Q: How does an antibody grip a site that mixes exposed hydrophobic side chains, bare backbone and positive charges? The target is a fungal 30S ribosomal protein S6.

Target: MPFYELVCISRARLSEPNLADLLRKTATQVMERGGVVRGFENMGEQALPYRMKRHQTYHSEGRYWLMHFDANPNTLTTMDAKLRVDPRVIRHTFIKLGSKLEDVVARPDKT

Starting antibody Fv: VH: QVQLVQSGAEVKKPGSSVKVSCKASGYIFSNLFFHWVRQAPGQGLEWIGWIDTEDGETEYNEKFKGKATITADESTNTAYMELSSLRSEDTAVYYCARDGLPFYLDYWGQGTLVTVSS VL: DIQMTQSPSTLSASVGDRVTITCRSSQSITDKDGNTFLEWYQQKPGKAPKLLIYKVSNLHSGVPARFSGSGSGTEFTLTISSLQPDDFATYYCFQFYEGSSTFGQGTKVEVK

A model of the two together, with the target as the first chain:
């Protein structure tokens, strides 16, 4: 099962419960299809290098976060479709990191 | 690994046009920006413009408005740049580059040499 | 258009030297929220440019720690603390401001 990183920019100033809901729904997409979520990283609110248009609104800042997970490639198709229609999501990309656990040990543990 | 693979070198006559392609691989379901940059022989880098692959919105360096047309096909992860009314001064290597989150222009194509000669 | 002017245009240096390259913008490139999108690229002959530094001072992944960036307003600096043989190349600053971008004209660092 390939190992991926999802990098996501969501709307700035989402409430903590709303952001948590987005992360939980994204993780659920993986787990319902037999995948494994390794973790999340919240990279904070940051200025965007571009005025990015999404859902008829321009954004100049956003909330960066990432998720590490193992999944079948067809799971990514479903995740992409859901992220594209979610009004909280400005941009996202999936990056294949590898197929072995040791390729991903570099990140710090979260408590 | 993210890779940008560009179309091959072109030799063109003055007054003609050329269309260069840039296919991205190694990422899946990206809706980020592609940039085009040129470098004439022995010269520095010149930014041409970008395209937002989400909605096709573009922005151009003023020097290239009316000269360059940037398009994209999200279904194939391919960006295109067409140059019209070619002149000898348009002889250059043309690069595509893609934003990596959260960085600017961290992935570059190999370059496409366009030679305009009579 | 915002002009980016690098100095010097060419720099002769020896391995171990501290190298400083300056980039000046024709106007402020800091947005109303205090963000400055200024990058430094390295290019070797026949190769595509490589990103070194983004947002003035942030080192890109895999770039040696001898590289650093600083500056604000209209003046920005790339510094190589101890020049190595791999560092002989041409360096470009690049700015993004209000939807458009420009490169500096480049600084060639060559063997003394």
């Amino acid at each position: 099962m390939p190992f991926y990183e999802l990098v996501c920019i969501s709307r700035a100033r989402l409430s903590e419960p709303n952001l948590a809901d987005l992360l939980r729904k994204t993780a659920t997409q993986v787990m319902e299809r037999g995948g494994v979520v390794r973790g999340f990283e919240n990279m904070g609110e940051q200025a965007l290098p571009y005025r990015m248009k999404r859902h008829q609104t321009y954004h100049s800042e956003g909330r960066y976060w990432l998720m590490h997970f193992d999944a079948n490639p067809n799971t990514l198709t479903t995740m992409d479709a859901k992220l594209r229609v979610d009004p909280r999501v400005i941009r996202h990309t999936f990056i294949k990191l590898g197929s072995k656990l040791e390729d991903v040990v570099a990140r710090p543990d979260k408590t | 690994q993210v890779q940008l693979v560009q179309s091959g070198a072109e030799v063109k006559k003055p007054g003609s046009s050329v269309k260069v392609s840039c296919k991205a691989s190694g990422y899946i379901f990206s809706n980020l920006f592609f940039h085009w940059v040129r470098q004439a022989p022995g010269q520095g880098l010149e930014w041409i413009g970008w395209i937002d692959t989400e909605d096709g919105e573009t922005e151009y360096n003023e020097k290239f408005k009316g000269k360059a047309t940037i398009t994209a096909d999200e279904s194939t992860n391919t960006a295109y740049m067409e140059l019209s009314s070619l002149r000898s001064e348009d002889t250059a290597v043309y690069y595509c580059a893609r934003d990596g989150l959260p960085f600017y222009l961290d992935y570059w194509g190999q370059g496409t040499l366009v030679t305009v000669s009579s | 258009d915002i002009q980016m002017t690098q100095s010097p245009s060419t720099l002769s240096a020896s391995v171990g030297d501290r190298v400083t390259i300056t980039c000046r913008s024709s106007q402020s490139i800091t947005d109303k929220d205090g963000n400055t999108f200024l990058e430094w690229y390295q290019q070797k002959p026949g190769k595509a440019p490589k990103l070194l530094i983004y947002k003035v001072s942030n080192l890109h992944s895999g770039v040696p720690a001898r590289f650093s960036g600083s500056g604000s307003g209209t003046e920005f600096t790339l510094t190589i603390s101890s020049l190595q043989p791999d560092d002989f190349a041409t360096y470009y600053c690049f700015q993004f401001y209000e939807g458009s971008s420009t490169f500096g004209q480049g600084t060639k660092v060559e063997v003394k």

A: It has to cover the greasy patches while finding partners for the polar groups it buries. Nothing here is measured: the structures are predicted, and every effect is judged from a computed interface score. Numbering runs sequentially along each chain. Antibody residues are marked heavy or light, and the rest are the target's.

Q: What does light Gly99Leu do? This CDR-L3 glycine has no steady contact.

A: It is predicted to be severely damaging, and no reliable pose emerges. The loop may need glycine's flexibility or small size. The starting design remains the running best.

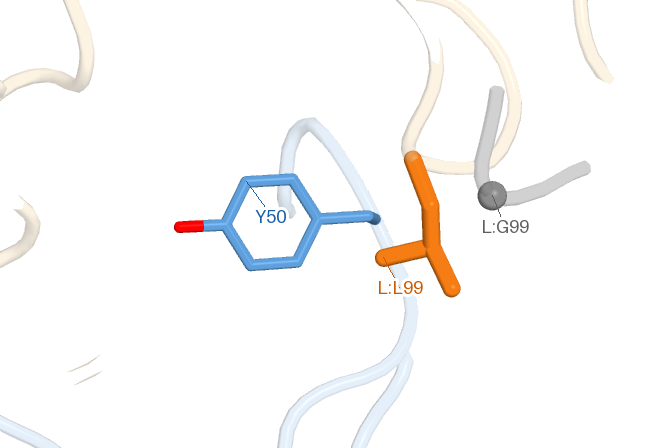
Light Gly99Leu near Tyr50, with the old side chain gray, the new one orange and target residues blue. Each close-up shows one of several predicted models, with close polar atoms joined by dashes; only those that persist from model to model count as bonds in the text.

Q: And light Phe37Met? The CDR-L1 ring rests on Ala47, Leu48 and Pro49.

A: It is predicted to be tolerated, but is not kept. Methionine reaches only Pro49, and light Asn35 leaves Ala47, so that packing seems dispensable here.

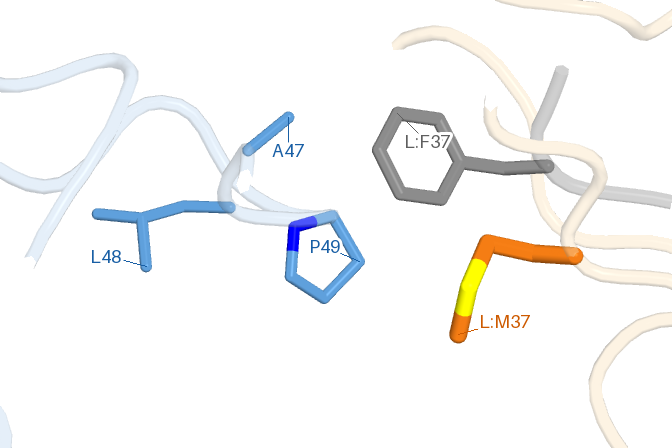
Light Phe37Met with Ala47, Leu48 and Pro49.

Q: What about heavy Phe29Val + heavy His35Met + heavy Pro102Ala + light Phe96Ala? Heavy Phe29 sits against Leu76, Thr77, Asp80 and Phe94, and heavy His35 hydrogen-bonds to Tyr50. Heavy Pro102 grazes Gln46 and Tyr64, while light Phe96 covers Pro49 and Tyr50.

A: The set ranks far worse and is dropped. The model cannot place it confidently. Shrinking two aromatic side chains may cost packing, but no single change can be blamed.

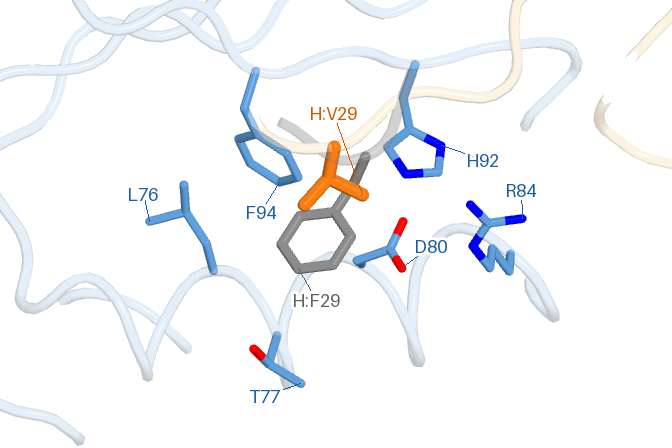
Heavy Phe29Val with Leu76, Thr77, Asp80 and Phe94.

Q: In CDR-H1, how does heavy Tyr27Asp + heavy Ile28Lys + heavy Phe29Leu + heavy Ser30Asp fare? Heavy Ile28 packs against Tyr4, Leu76 and Phe94 and pairs with Phe94's backbone, beside the heavy Phe29 patch. The other two only brush the target.

A: The modelled interaction gets weaker, so the running best stands. Heavy Asp27 and heavy Asp30 form salt bridges to Lys96 and Arg84, but the latter also nears Asp80, a like charge. Heavy Lys28 holds nothing steadily, and heavy Leu29 keeps only Phe94. The bridges probably fail to repay the lost packing.

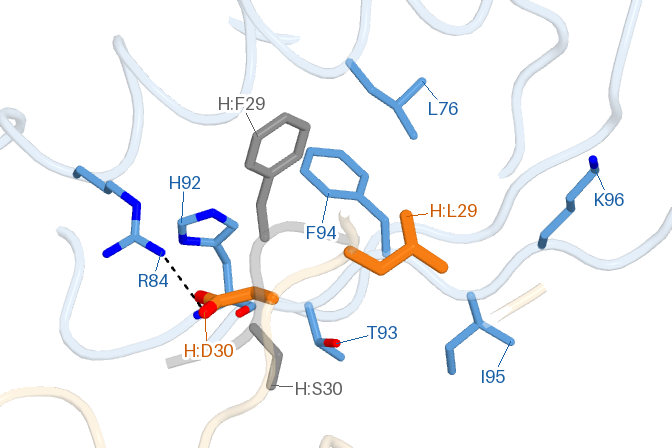
Heavy Phe29Leu + heavy Ser30Asp with Leu76, Arg84, Thr93 and Phe94.

Q: And heavy Gly26Ser + heavy Tyr27Trp + heavy Phe29Thr + heavy Asp52Tyr? The first two skim Lys96 and the Thr93–Phe94 stretch, heavy Phe29 covers its patch, and heavy Asp52 pairs with Arg91.

A: This is inferior by the score and is set aside. With no dependable pose, losing the ring or the salt bridge is only a possible cause.

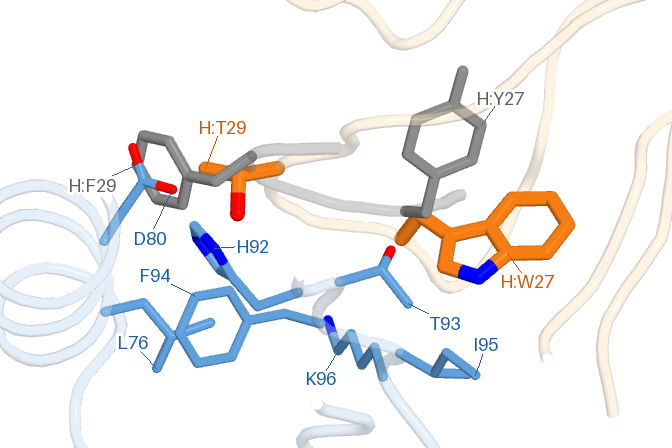
Heavy Phe29Thr + heavy Tyr27Trp with Leu76, Asp80, Phe94 and Lys96.

Q: What of heavy Phe29Tyr + heavy Ser30Thr + heavy Tyr104Ser + light Phe37Tyr? The phenylalanines pack as before, heavy Ser30 grazes Arg84, His92 and Thr93, and heavy Tyr104 has no stable contact.

A: It is expected to hurt and is discarded. The pose is again uncertain, so contacts offer no explanation.

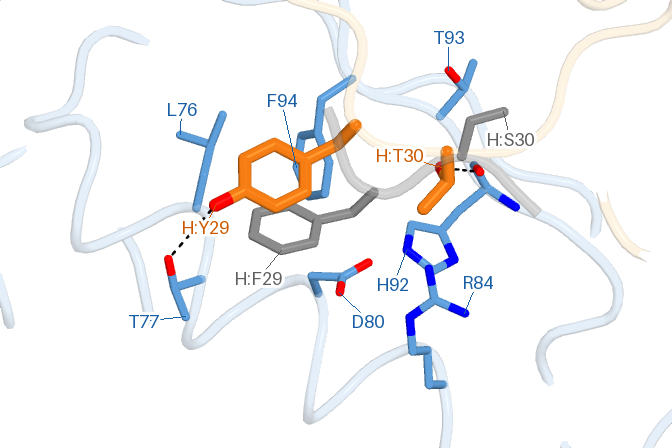
Heavy Phe29Tyr + heavy Ser30Thr with Leu76, Asp80, Arg84 and Phe94.

Q: How about heavy Phe33Tyr + heavy Asp55Glu + light Asp31His + light Phe37Tyr? Heavy Phe33 lies on Tyr50 and Met52, heavy Asp55 barely reaches Lys53, light Asp31 has no steady partner, and light Phe37 covers Ala47 to Pro49.

A: This is predicted to be advantageous and becomes the running best. Heavy Tyr33 adds Arg91. The longer heavy Glu55 forms a salt bridge with Arg54 and a hydrogen bond to His55's backbone. Light His31 meets Ala47, and light Tyr37 hydrogen-bonds to Tyr64 and Ala47's backbone. Light Asp33 and light Asn35 also engage that backbone, though heavy Ile28 and heavy His35 each lose a hydrogen bond. Better polar pairing may explain the gain, but the credit belongs to the set.

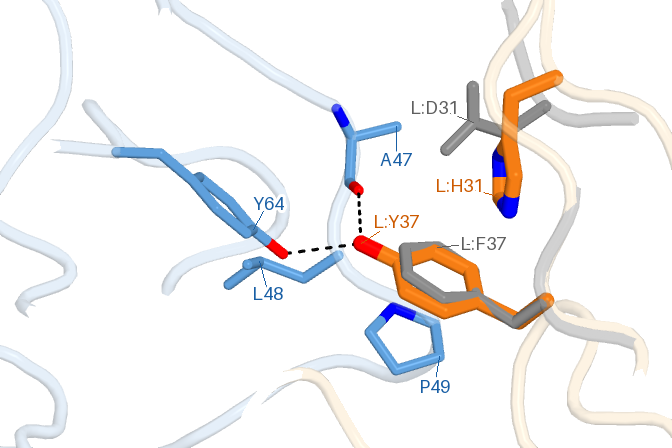
Light Phe37Tyr + light Asp31His with Ala47, Leu48, Pro49 and Tyr64, the old binder laid onto the new pose.

Q: From there, what does heavy Phe29Leu + heavy Asn31Ser + heavy Leu101Pro + light Tyr37Phe do? Heavy Phe29 now touches Phe94, and heavy Asn31 meets Arg91 and His92's backbone. In CDR-H3, heavy Leu101 spans Val7, Ile9 and Arg91 to Thr93. Light Tyr37 has its new hydrogen bonds.

A: It ranks about the same and is not carried forward. Light Phe37 loses those bonds and heavy Ser31 hardly touches. However, heavy Leu29 finds Leu76, Thr77 and Asp80, and heavy Pro101 gives up Val7 but makes a backbone hydrogen bond to Thr93. Gains and losses may cancel.

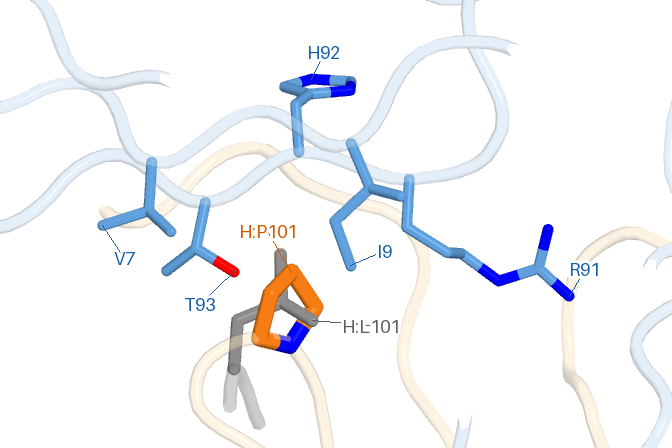
Heavy Leu101Pro with Val7, Ile9, Arg91, His92 and Thr93.

Q: And light Tyr54Trp, at a framework position without steady contact?

A: The score is essentially unchanged, as is the running best. Tryptophan finds no lasting partner either, which probably explains it.

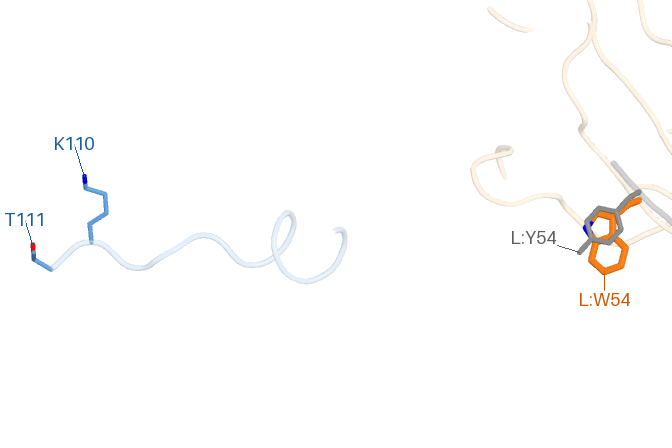
Light Tyr54Trp near Lys110 and Thr111.

Q: What about light Phe96Leu? In the running best, this CDR-L3 ring touches Pro49.

A: The modelled interaction gets stronger, and the change is kept. Leucine packs against both Pro49 and Tyr50, and light Gly99 gains a backbone hydrogen bond with Pro49. A smaller, branched side chain may let the loop settle closer.

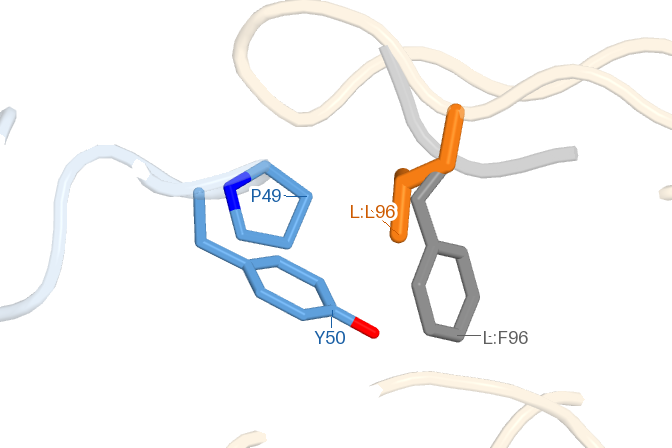
Light Phe96Leu with Pro49 and Tyr50.

Q: How does heavy Glu57Lys + heavy Leu101Ile + heavy Phe103Trp + light Gly99Leu fare? Heavy Glu57 pairs with Lys53 and Tyr58, and heavy Leu101 covers its strand patch. Heavy Phe103 nestles among Ile9, Pro49, Tyr50, Met52 and Tyr64, while light Gly99 bonds to Pro49.

A: It is far inferior by the score and is dropped. Heavy Lys57 loses both partners, heavy Ile101 trades Thr93 for Tyr64, and heavy Trp103 hydrogen-bonds to Tyr64 but leaves Tyr50. Light Leu99 loses Pro49. That change was damaging alone and is a suspect, as is the charge reversal.

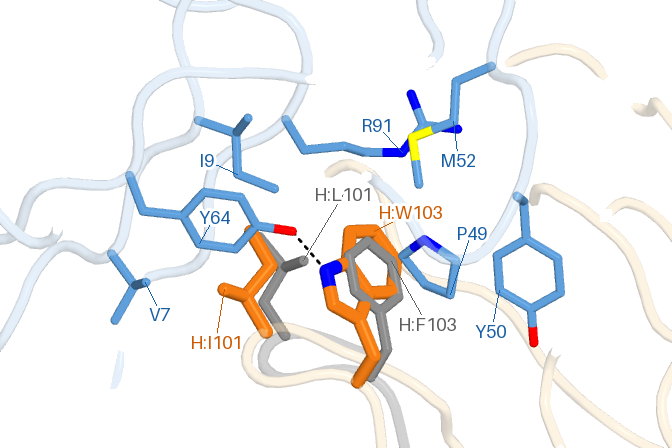
Heavy Leu101Ile + heavy Phe103Trp with Val7, Ile9, Tyr50, Met52 and Tyr64.

Q: And light Leu96Ala, where leucine touches Pro49 and Tyr50?

A: It ranks worse, so leucine stays. Alanine keeps only Tyr50 and is probably too short to fill the space.

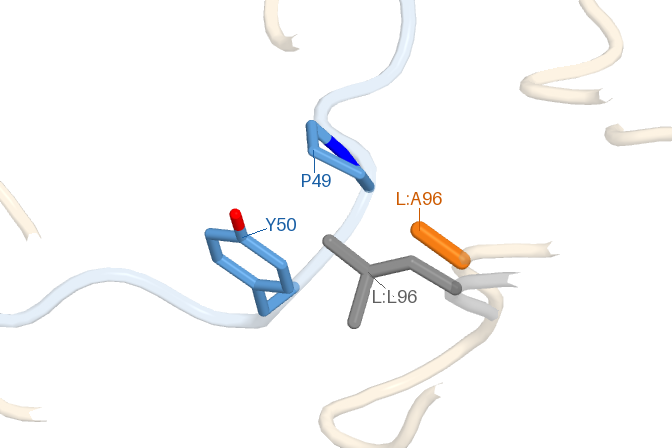
Light Leu96Ala with Pro49 and Tyr50.

Q: What of heavy Phe29Ser + heavy Glu55Trp + light Asp33Lys + light Lys55Asn? Heavy Phe29 again spans Leu76, Thr77, Asp80 and Phe94, and heavy Glu55 pairs with Arg54. Light Asp33 hydrogen-bonds to Ala47's backbone, and light Lys55 to Gln46.

A: The set is expected to hurt and is not adopted. Light Lys33 gains salt bridges with Glu45 and Glu61 but approaches Arg13. Heavy Ser29 swaps its packing for a bond to His92's backbone, while heavy Trp55 and light Asn55 lose their predecessors' bonds. The losses seem to outweigh the gains.

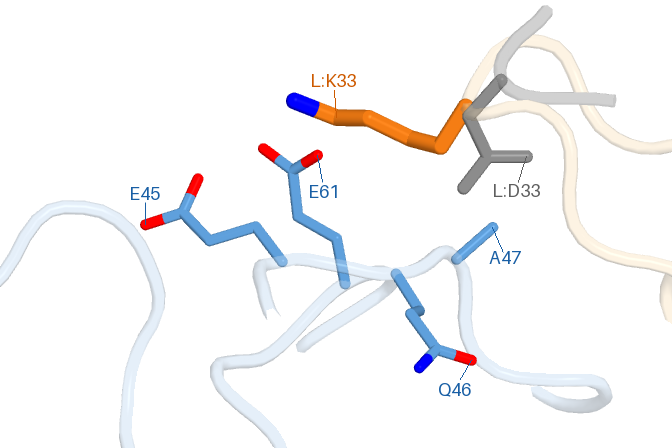
Light Asp33Lys with Glu45, Gln46, Ala47 and Glu61.

Q: And heavy Asn31Ser + heavy Leu101Pro + light Leu96Asp + light Ser100Leu? The first two lie along the Arg91 strand, light Leu96 covers Pro49 and Tyr50, and light Ser100 has no steady contact.

A: It is predicted to be heavily damaging and is discarded. Heavy Ser31 keeps the His92 bond, heavy Pro101 loses Val7, and light Leu100 finds no partner. Light Asp96 loses Pro49 and puts a charge in a hydrophobic spot, a plausible but unisolated cause.

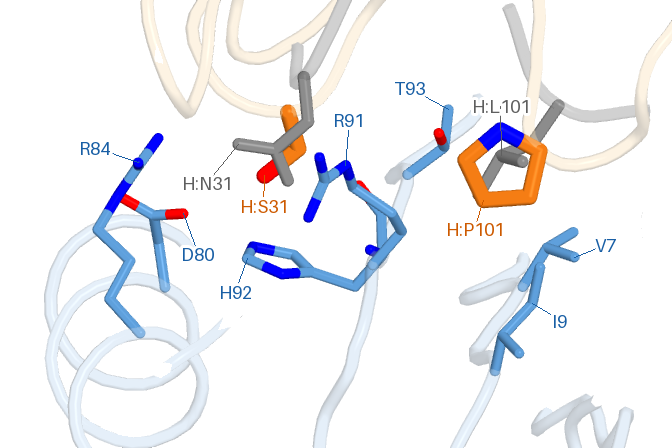
Heavy Leu101Pro + heavy Asn31Ser with Val7, Ile9, Arg91, His92 and Thr93.

Q: What does heavy Asn31Ser do alone? Asparagine packs against Arg91 and hydrogen-bonds to His92's backbone.

A: The modelled interaction gets weaker, so asparagine stays. Serine only brushes the strand, although heavy Ser30 picks up His92. The longer amide probably reaches better, and accompanying changes may have masked the cost in the earlier neutral step.

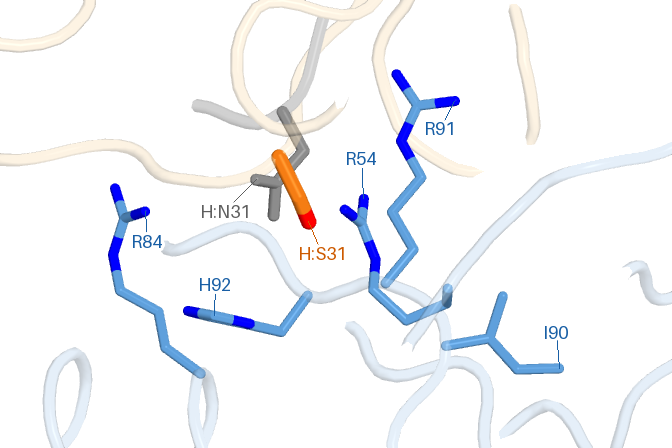
Heavy Asn31Ser with Ile90, Arg91 and His92.

Q: How about heavy Glu54Leu in CDR-H2? Glutamate forms salt bridges with Arg54 and Arg84 and lies against Arg54 and Arg91.

A: It is superior by the score and becomes the running best. Leucine gives up the bridges but still packs on Arg54 and Arg91, while heavy Ser30 now hydrogen-bonds to Arg84. Arginine's hydrocarbon stem may suit a nonpolar neighbour, which also avoids crowding acids beside heavy Asp52 and heavy Glu55.

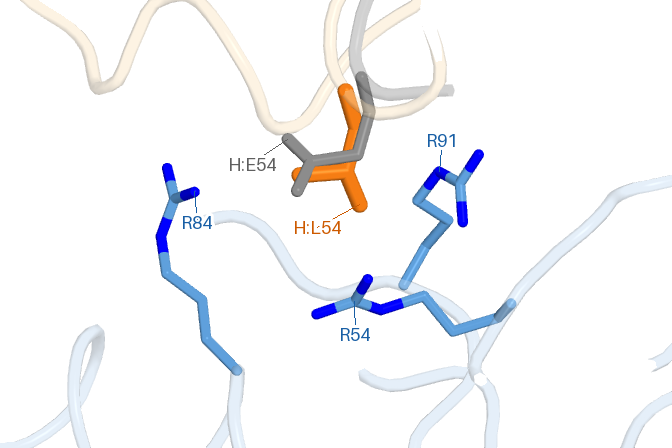
Heavy Glu54Leu with Arg54, Arg84 and Arg91.

Q: And heavy Glu55His? This glutamate rests on Lys53 and pairs with Arg54.

A: It ranks far worse and is rejected. Histidine packs on Arg54 and bonds to Lys53's backbone, but the salt bridge goes, as does the one between heavy Asp52 and Arg91. This basic patch seems to need an acid here.

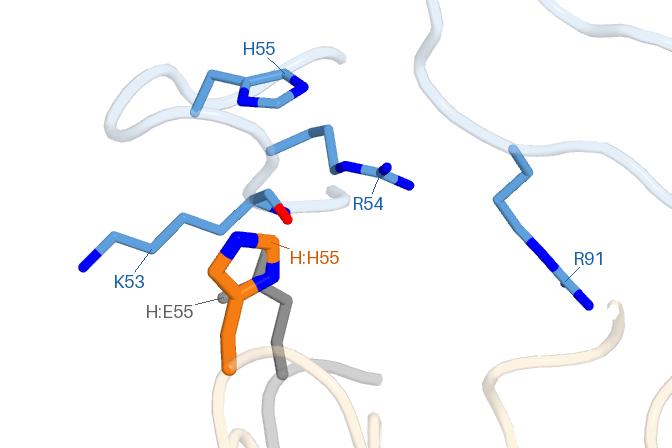
Heavy Glu55His with Lys53, Arg54, His55 and Arg91.

Q: Which design is best overall?

A: The one carrying heavy Phe33Tyr + heavy Glu54Leu + heavy Asp55Glu + light Asp31His + light Phe37Tyr + light Phe96Leu. It ranks far better than the start, with a confidently predicted interface.

Final design: VH: QVQLVQSGAEVKKPGSSVKVSCKASGYIFSNLYFHWVRQAPGQGLEWIGWIDTLEGETEYNEKFKGKATITADESTNTAYMELSSLRSEDTAVYYCARDGLPFYLDYWGQGTLVTVSS VL: DIQMTQSPSTLSASVGDRVTITCRSSQSITHKDGNTYLEWYQQKPGKAPKLLIYKVSNLHSGVPARFSGSGSGTEFTLTISSLQPDDFATYYCFQLYEGSSTFGQGTKVEVK

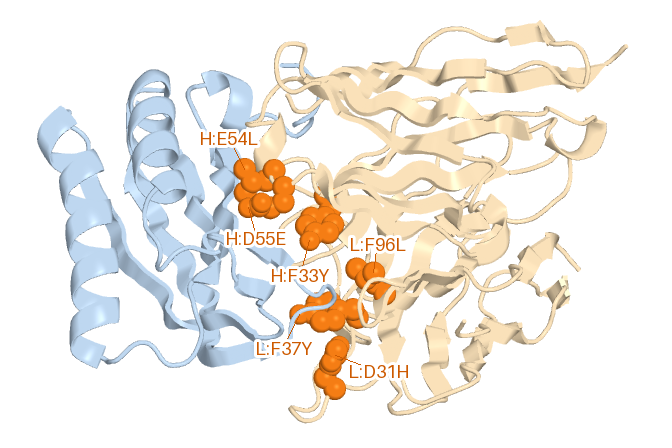
The whole final complex, target pale blue and binder pale orange, with side chains that differ from the start as orange spheres.

Q: What does this target want from a binder?

A: The predictions favor close cover of the Ala47 to Met52 stretch. Light Leu96 and heavy Tyr33 pack there, heavy His35 and heavy Asp99 hydrogen-bond to Tyr50, and light Asp33, light Asn35 and light Tyr37 meet Ala47's backbone. Hydrophobic heavy Leu101 and heavy Phe103 cover the sheet around Ile9, heavy Ile28 covers Phe94, and heavy Asn31's amide reaches His92. The basic patch appears to prefer a mixture, with acids at heavy 52, 55 and 57 and leucine at heavy 54.

The predictions argue against leucine in place of light Gly99, shortening light Leu96 or heavy Asn31, and removing the acid at heavy 55. They also caution against trading hydrophobic packing for extra salt bridges, though that evidence comes only from combined changes.